Client: The target is a type I secretion C-terminal target domain-containing protein from Vibrio.

Target sequence: MTAVSTASNGDQAYSTPLDINLNVTLNSQDIDQSAESEDSYLIGSDAGITLAAGTGDDYILGGDGDDVLIGGLGSDILTGGAGSDIFKWTEDTVDNGAIDTITDFSVNEDTIDLKDVIADLNDPTAGIDDLLAHIQADYDASTENVSLNITTDANVQQTIVVENLGTSIDFNGLSSNEIVESLLNHGVIDNG

Starting minibinder: SRKRRELRESLVEALNEAIEGLIEAMEEAEKEGASEEVFEEIKKTYKKIFRSIFMYYLELIKAA

Backbone model:
Amino acid sequence: MTAVSTASNGDQAYSTPLDINLNVTLNSQDIDQSAESEDSYLIGSDAGITLAAGTGDDYILGGDGDDVLIGGLGSDILTGGAGSDIFKWTEDTVDNGAIDTITDFSVNEDTIDLKDVIADLNDPTAGIDDLLAHIQADYDASTENVSLNITTDANVQQTIVVENLGTSIDFNGLSSNEIVESLLNHGVIDNG
Amino acid sequence: SRKRRELRESLVEALNEAIEGLIEAMEEAEKEGASEEVFEEIKKTYKKIFRSIFMYYLELIKAA
Repeated sequence: MTAVSTASNGDQAYSTPLDINLNVTLNSQDIDQSAESEDSYLIGSDAGITLAAGTGDDYILGGDGDDVLIGGLGSDILTGGAGSDIFKWTEDTVDNGAIDTITDFSVNEDTIDLKDVIADLNDPTAGIDDLLAHIQADYDASTENVSLNITTDANVQQTIVVENLGTSIDFNGLSSNEIVESLLNHGVIDNG
Repeated sequence: SRKRRELRESLVEALNEAIEGLIEAMEEAEKEGASEEVFEEIKKTYKKIFRSIFMYYLELIKAA
């Protein structure tokens, strides 16, 4: 069994034989752990950076900057922090059966970016029915969480839980389609 | 903010301390000739500890 080594430049990266990585930046450097298979903890700074985890069940805290968070494969916990943050999925990061959780979504500041995996979100001629074919939503009034069930263009089924979103938007009594329409109208899901 | 930055720094310090604890636990188990089941239980325990530390500081940062 071998000891974990760390970087000496003010950023810290740990690889343990126990499937745990810790990555911290004290500067404005992006964190790219997308090739890592271990559970990772990515912690950003006050600068706007991109934080990308790999496979495994990862934990990302962006910090105070305007950050881009990419959880990768597996079930990830994503916290943007302060600033205007983007939670992004790509063809390489959507995962059947995985549940990604956004813990602190801030309406009017943050966005969910699915444009790489649902082409109709980039298409100004696409109608709402085209988007509703890809996105279903469920609101849980007891937690005020919204669960998104995404069917990508490649037919991957991704679940995204947005915690406490009901504290910012009133979803009571809304159908799945009405919730999705509300998320698009509030700019929660980026359709631009 | 300065408070959120200080909390992130405290989070990193707490995670590093827990990593040191994990390394010590694994080294002690290896020295004692522990079974693979013991190593797996140590891993499972520390994964819970890391998650607990992260979620605790996350709550503080969200409130700051």

Consultant: All structures and outcomes here are a model's predictions, plausible but unverified by measurement.

Client: What does Val12Leu + Arg51Lys do to the binder? Val12 rests on the target's Val24 and Ile43, while Arg51 touches its Tyr59 and forms a backbone hydrogen bond with its Tyr41.

Consultant: Predicted affinity is lower, so the start remains the working design. Leu12 trades Ile43 for the target's Leu22, and Lys51 lacks the hydrogen bond. Either loss could matter.

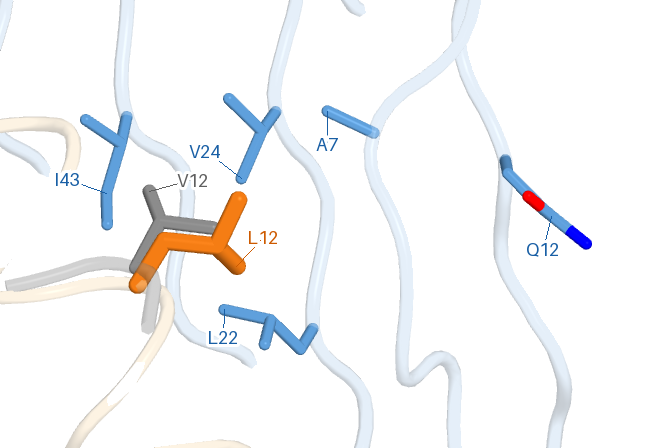
Val12Leu near the target's Leu22, Val24 and Ile43, with the old side chain gray, the new orange and target residues blue. Here and below, any dashes link polar atoms that lie close in one sampled model; only those that persist from model to model count as bonds in the text.

Client: And Arg5Glu + Glu27Arg, in the first helix? Arg5 forms a salt bridge with the target's Asp46; Glu27 has no stable contact.

Consultant: This scores above the start and becomes the working design. Glu5 meets the target's Ser45 and hydrogen-bonds to Asp46's backbone despite their like charges, while Arg27 makes no lasting contact. The binder's Glu9 and Val12 now reach the target's Leu26, so the helix may sit better.

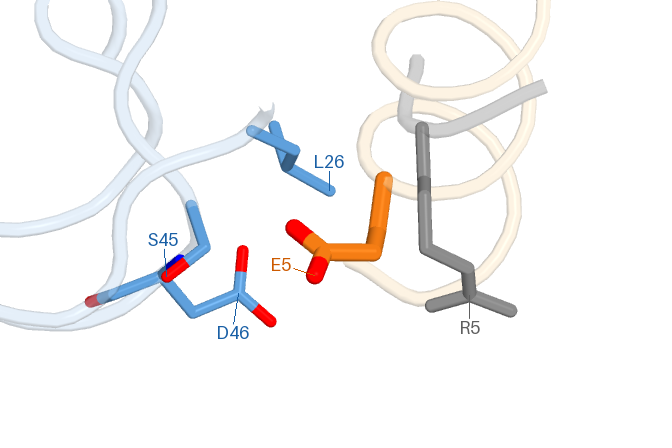
Arg5Glu beside the target's Leu26, Ser45 and Asp46.

Client: What about Phe50Arg, in the second helix? Phe50 lies against the target's Ile20 and Tyr41.

Consultant: Predicted affinity is much lower, and we keep Phe50. The arginine hydrogen-bonds to Tyr41 and touches the target's Leu22, but leaves Ile20, and the binder shifts. Losing nonpolar cover on this patch is probably costly.

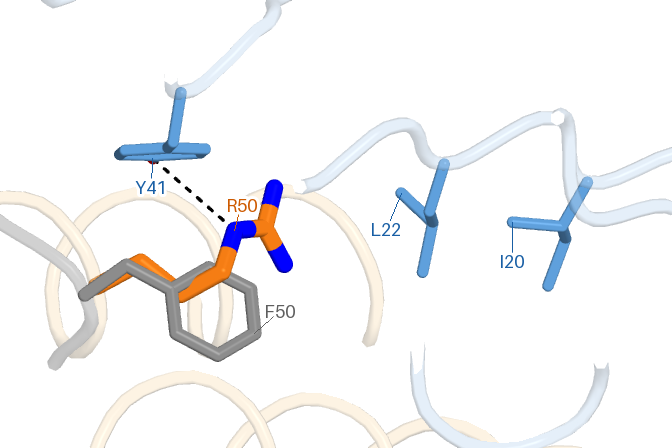
Phe50Arg with the target's Ile20, Leu22 and Tyr41.

Client: How about Ile19Val + Phe50Trp? Ile19 touches the target's Leu22, and Phe50 its Ile20 and Tyr41.

Consultant: It scores far below the working design. Val19 adds the target's Tyr14, while Trp50 moves from Ile20 to Leu22. Uncovering Ile20 may again hurt, though the mutations aren't separated.

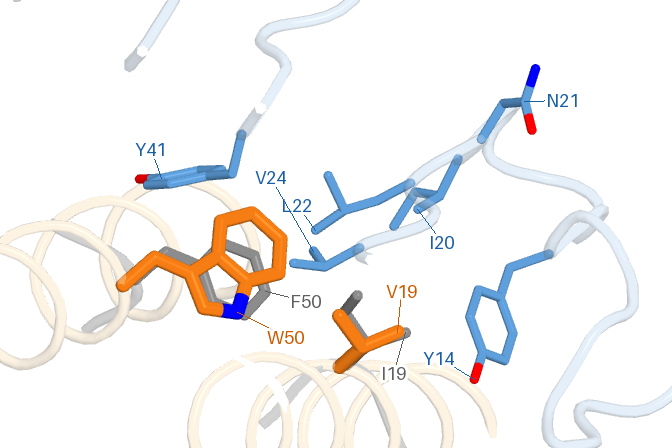
Ile19Val + Phe50Trp among the target's Tyr14, Ile20, Leu22 and Tyr41.

Client: What of Ile23Val + Phe39Met? Neither original residue holds a stable target contact.

Consultant: Predicted affinity is about the same, so neither is kept. Val23 only grazes the target's Tyr14 and Leu22, and Met39 stays clear, which probably explains the indifference.

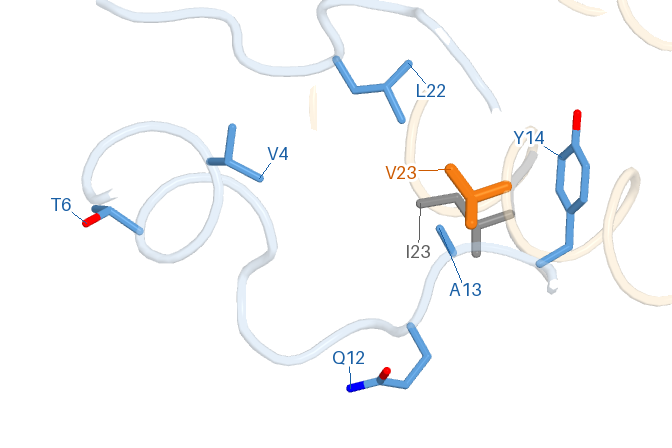
Ile23Val near the target's Tyr14 and Leu22.

Client: And Leu22Tyr + Phe50Arg? The binder's Leu22 contacts the target's Leu18, and Phe50 its Ile20 and Tyr41.

Consultant: Predicted affinity is higher, and both enter the working design. Tyr22 covers the target's Ile20 and Leu22, while Arg50 lies on Tyr41. Since Phe50Arg alone scores far lower, Tyr22 makes the difference, plausibly by supplying the nonpolar cover that Phe50 gave.

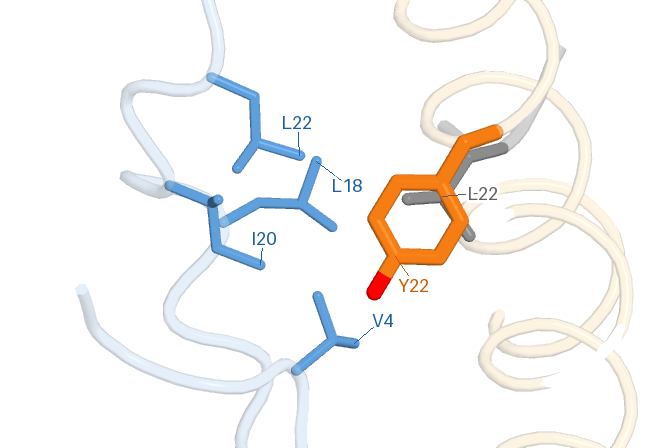
Leu22Tyr with the target's Leu18, Ile20 and Leu22.

Client: What happens with Arg8Tyr? Arg8 pairs with the target's Asp46 and Asp64, hydrogen-bonds to its Gly44 backbone, and touches its Ile43, Leu61 and Gly63.

Consultant: The design scores far below the working one, so Arg8 stays. Tyr8 hydrogen-bonds to Asp64, but the salt bridges and the Gly44 bond vanish, and the binder repositions. A neutral ring seems a poor substitute for a positive charge between aspartates.

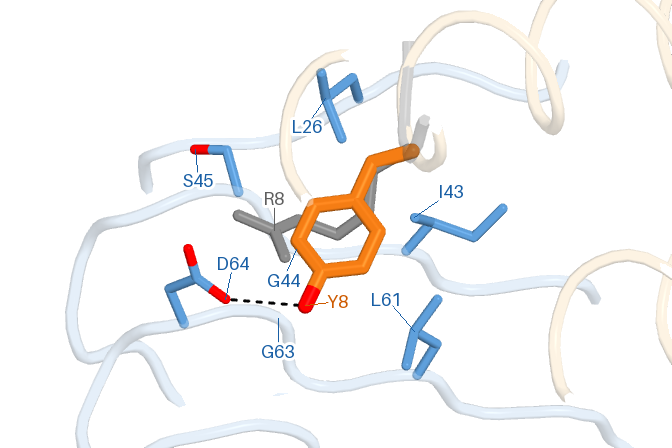
Arg8Tyr amid the target's Gly44, Leu61, Gly63 and Asp64.

Client: How does Arg51Leu + Leu58Tyr fare? Arg51 has its backbone bond to the target's Tyr41 and touches its Tyr59; Leu58 sits on its Thr79.

Consultant: Lower in predicted affinity, so both are dropped. Tyr58 gains a hydrogen bond to the target's Thr103 backbone, but the binder's Lys62 loses its own. Leu51, like Lys51, lacks the Tyr41 bond, hinting that arginine helps position this helix.

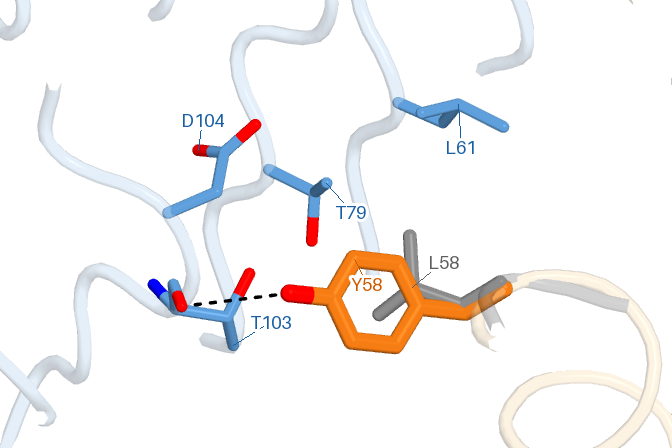
Leu58Tyr near the target's Thr79 and Thr103.

Client: What about Glu30Arg? Glu30 touches the target's Tyr14.

Consultant: It scores level with the working design and isn't adopted. Arg30 finds no lasting partner, suggesting the Tyr14 contact is worth little.

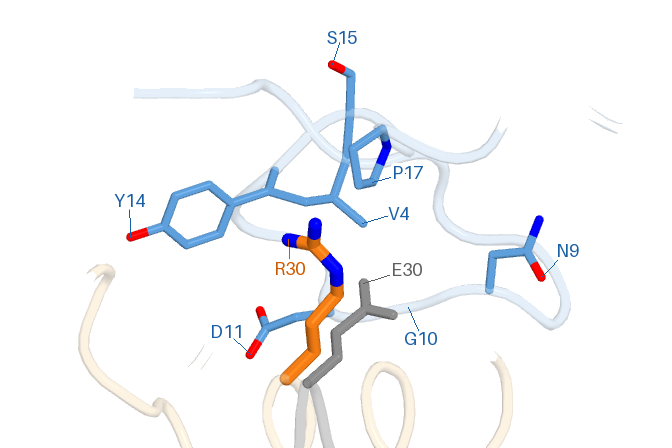
Glu30Arg near the target's Asp11, Tyr14 and Ser15.

Client: And Ile19Thr? Ile19 leans on the target's Leu22.

Consultant: This scores above the working design and replaces it. Thr19 keeps that contact, and the binder's Lys43 gains a salt bridge with the target's Glu38. A smaller, still branched side chain may let the helices settle, but the local contacts don't explain the gain.

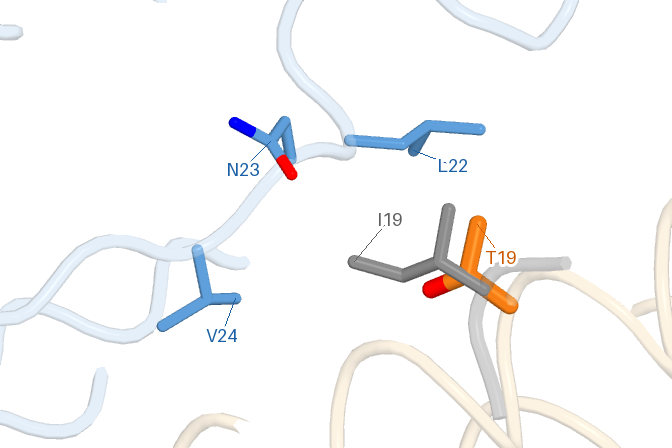
Ile19Thr beside the target's Leu22, Asn23 and Val24.

Client: What does Arg4Gln + Phe54Leu do? Arg4 forms a salt bridge with the target's Asp64, and Phe54 nestles among its Tyr41, Ile43, Tyr59 and Leu61.

Consultant: Predicted affinity is far lower, and the working design stands. Gln4 merely brushes Asp64, and Leu54 no longer reaches Ile43 or Leu61. Both the lost charge pair and the thinner hydrophobic packing could contribute.

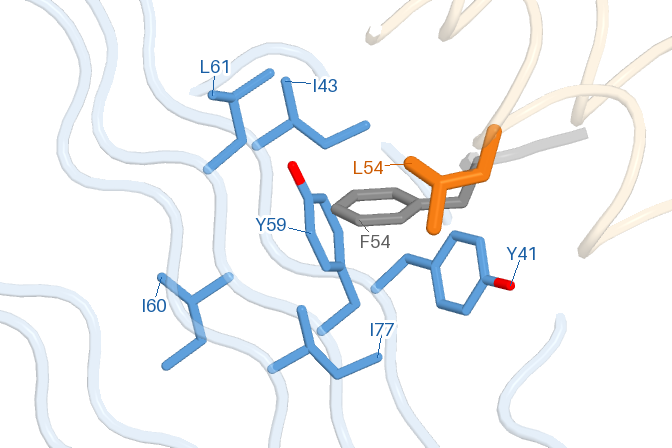
Phe54Leu against the target's Tyr41, Ile43, Tyr59 and Leu61.

Client: How about Glu30Lys + Glu40Gly? Glu30 now just grazes the target's Val4, and Glu40 has no steady partner.

Consultant: Predicted affinity is essentially unchanged, so neither carries forward. Gly40 stays off the target, and Lys30 pairs with the target's Asp11. Such a peripheral salt bridge probably gains little in competition with water.

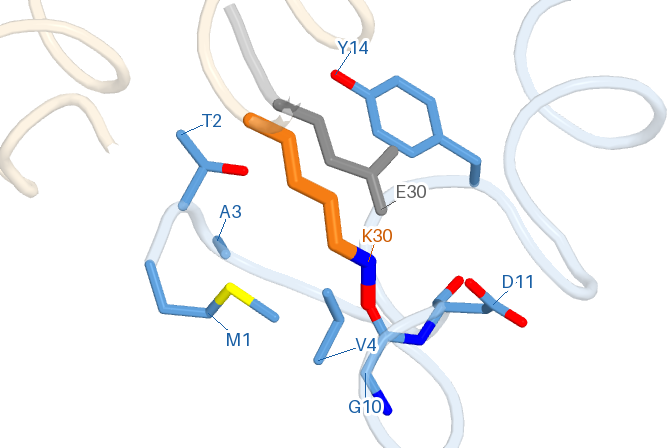
Glu30Lys near the target's Val4 and Asp11.

Client: And Thr19Ser + Tyr22Leu? Thr19 contacts the target's Leu22, and Tyr22 now rests on its Leu18.

Consultant: That scores far below the working design, which we retain. Ser19 hardly reaches Leu22, the binder's Leu22 only skims the target's Ile20, and the binder moves. Shrinking both probably leaves this hydrophobic loop poorly covered.

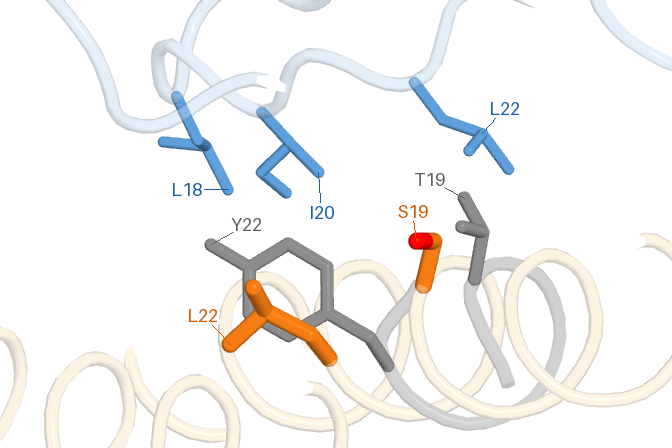
Thr19Ser + Tyr22Leu facing the target's Leu18, Ile20 and Leu22.

Client: What of Leu15Ile + Arg50Val? Leu15 spans the target's Val24 and Tyr41, and Arg50 also lies on Tyr41.

Consultant: Predicted affinity is much lower, so both are discarded. Val50 still touches Tyr41, but Ile15 loses it, as does the backbone bond from the binder's Arg51, and the binder shifts. These beta-branched residues may lack the reach, and they suit helices less well.

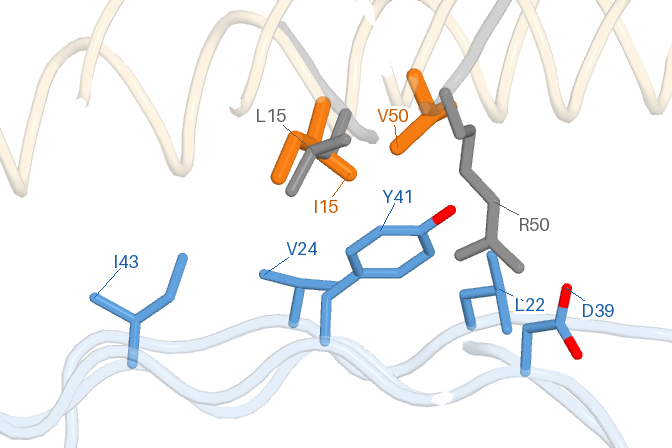
Leu15Ile + Arg50Val around the target's Val24 and Tyr41.

Client: And Glu30Asp? Glu30 has only its faint contact with the target's Val4.

Consultant: It scores about the same and isn't kept. Asp30 makes no stable contact, consistent with a position that contributes little.

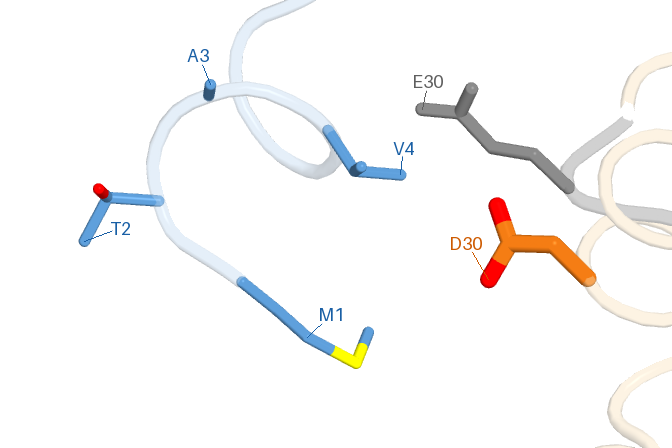
Glu30Asp near the target's Met1, Thr2, Ala3 and Val4.

Client: Which design is best overall?

Consultant: The one carrying Arg5Glu + Ile19Thr + Leu22Tyr + Glu27Arg + Phe50Arg. Its predicted affinity is far higher than the start's, and its modelled interface is confident.

Final sequence: SRKREELRESLVEALNEATEGYIEAMREAEKEGASEEVFEEIKKTYKKIRRSIFMYYLELIKAA

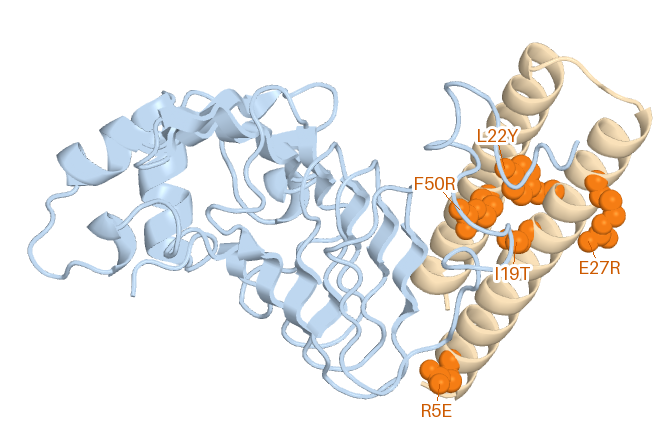
The final complex, with the target pale blue, the binder pale orange and side chains that differ from the start as orange spheres.

Client: What does this target want from a binder?

Consultant: The predictions favor arginine at binder position 8, between the target's Asp46 and Asp64, with Arg4 probably assisting. They favor nonpolar packing on the target's Val24, Tyr41, Ile43, Tyr59 and Leu61, supplied here by Val12, Leu15 and the broad ring of Phe54, with Arg51 alongside. Apart from Arg8, those preferences rest on paired mutations.

Over the target's loop from Leu18 to Leu22, they favor compact Thr19 and aromatic Tyr22. Glu5 with Arg27 is also preferred, while position 30 tolerates either charge. They disfavor neutralizing position 8, trimming the hydrophobic center, shrinking positions 19 and 22 together, and giving up Phe50 without Tyr22 to compensate.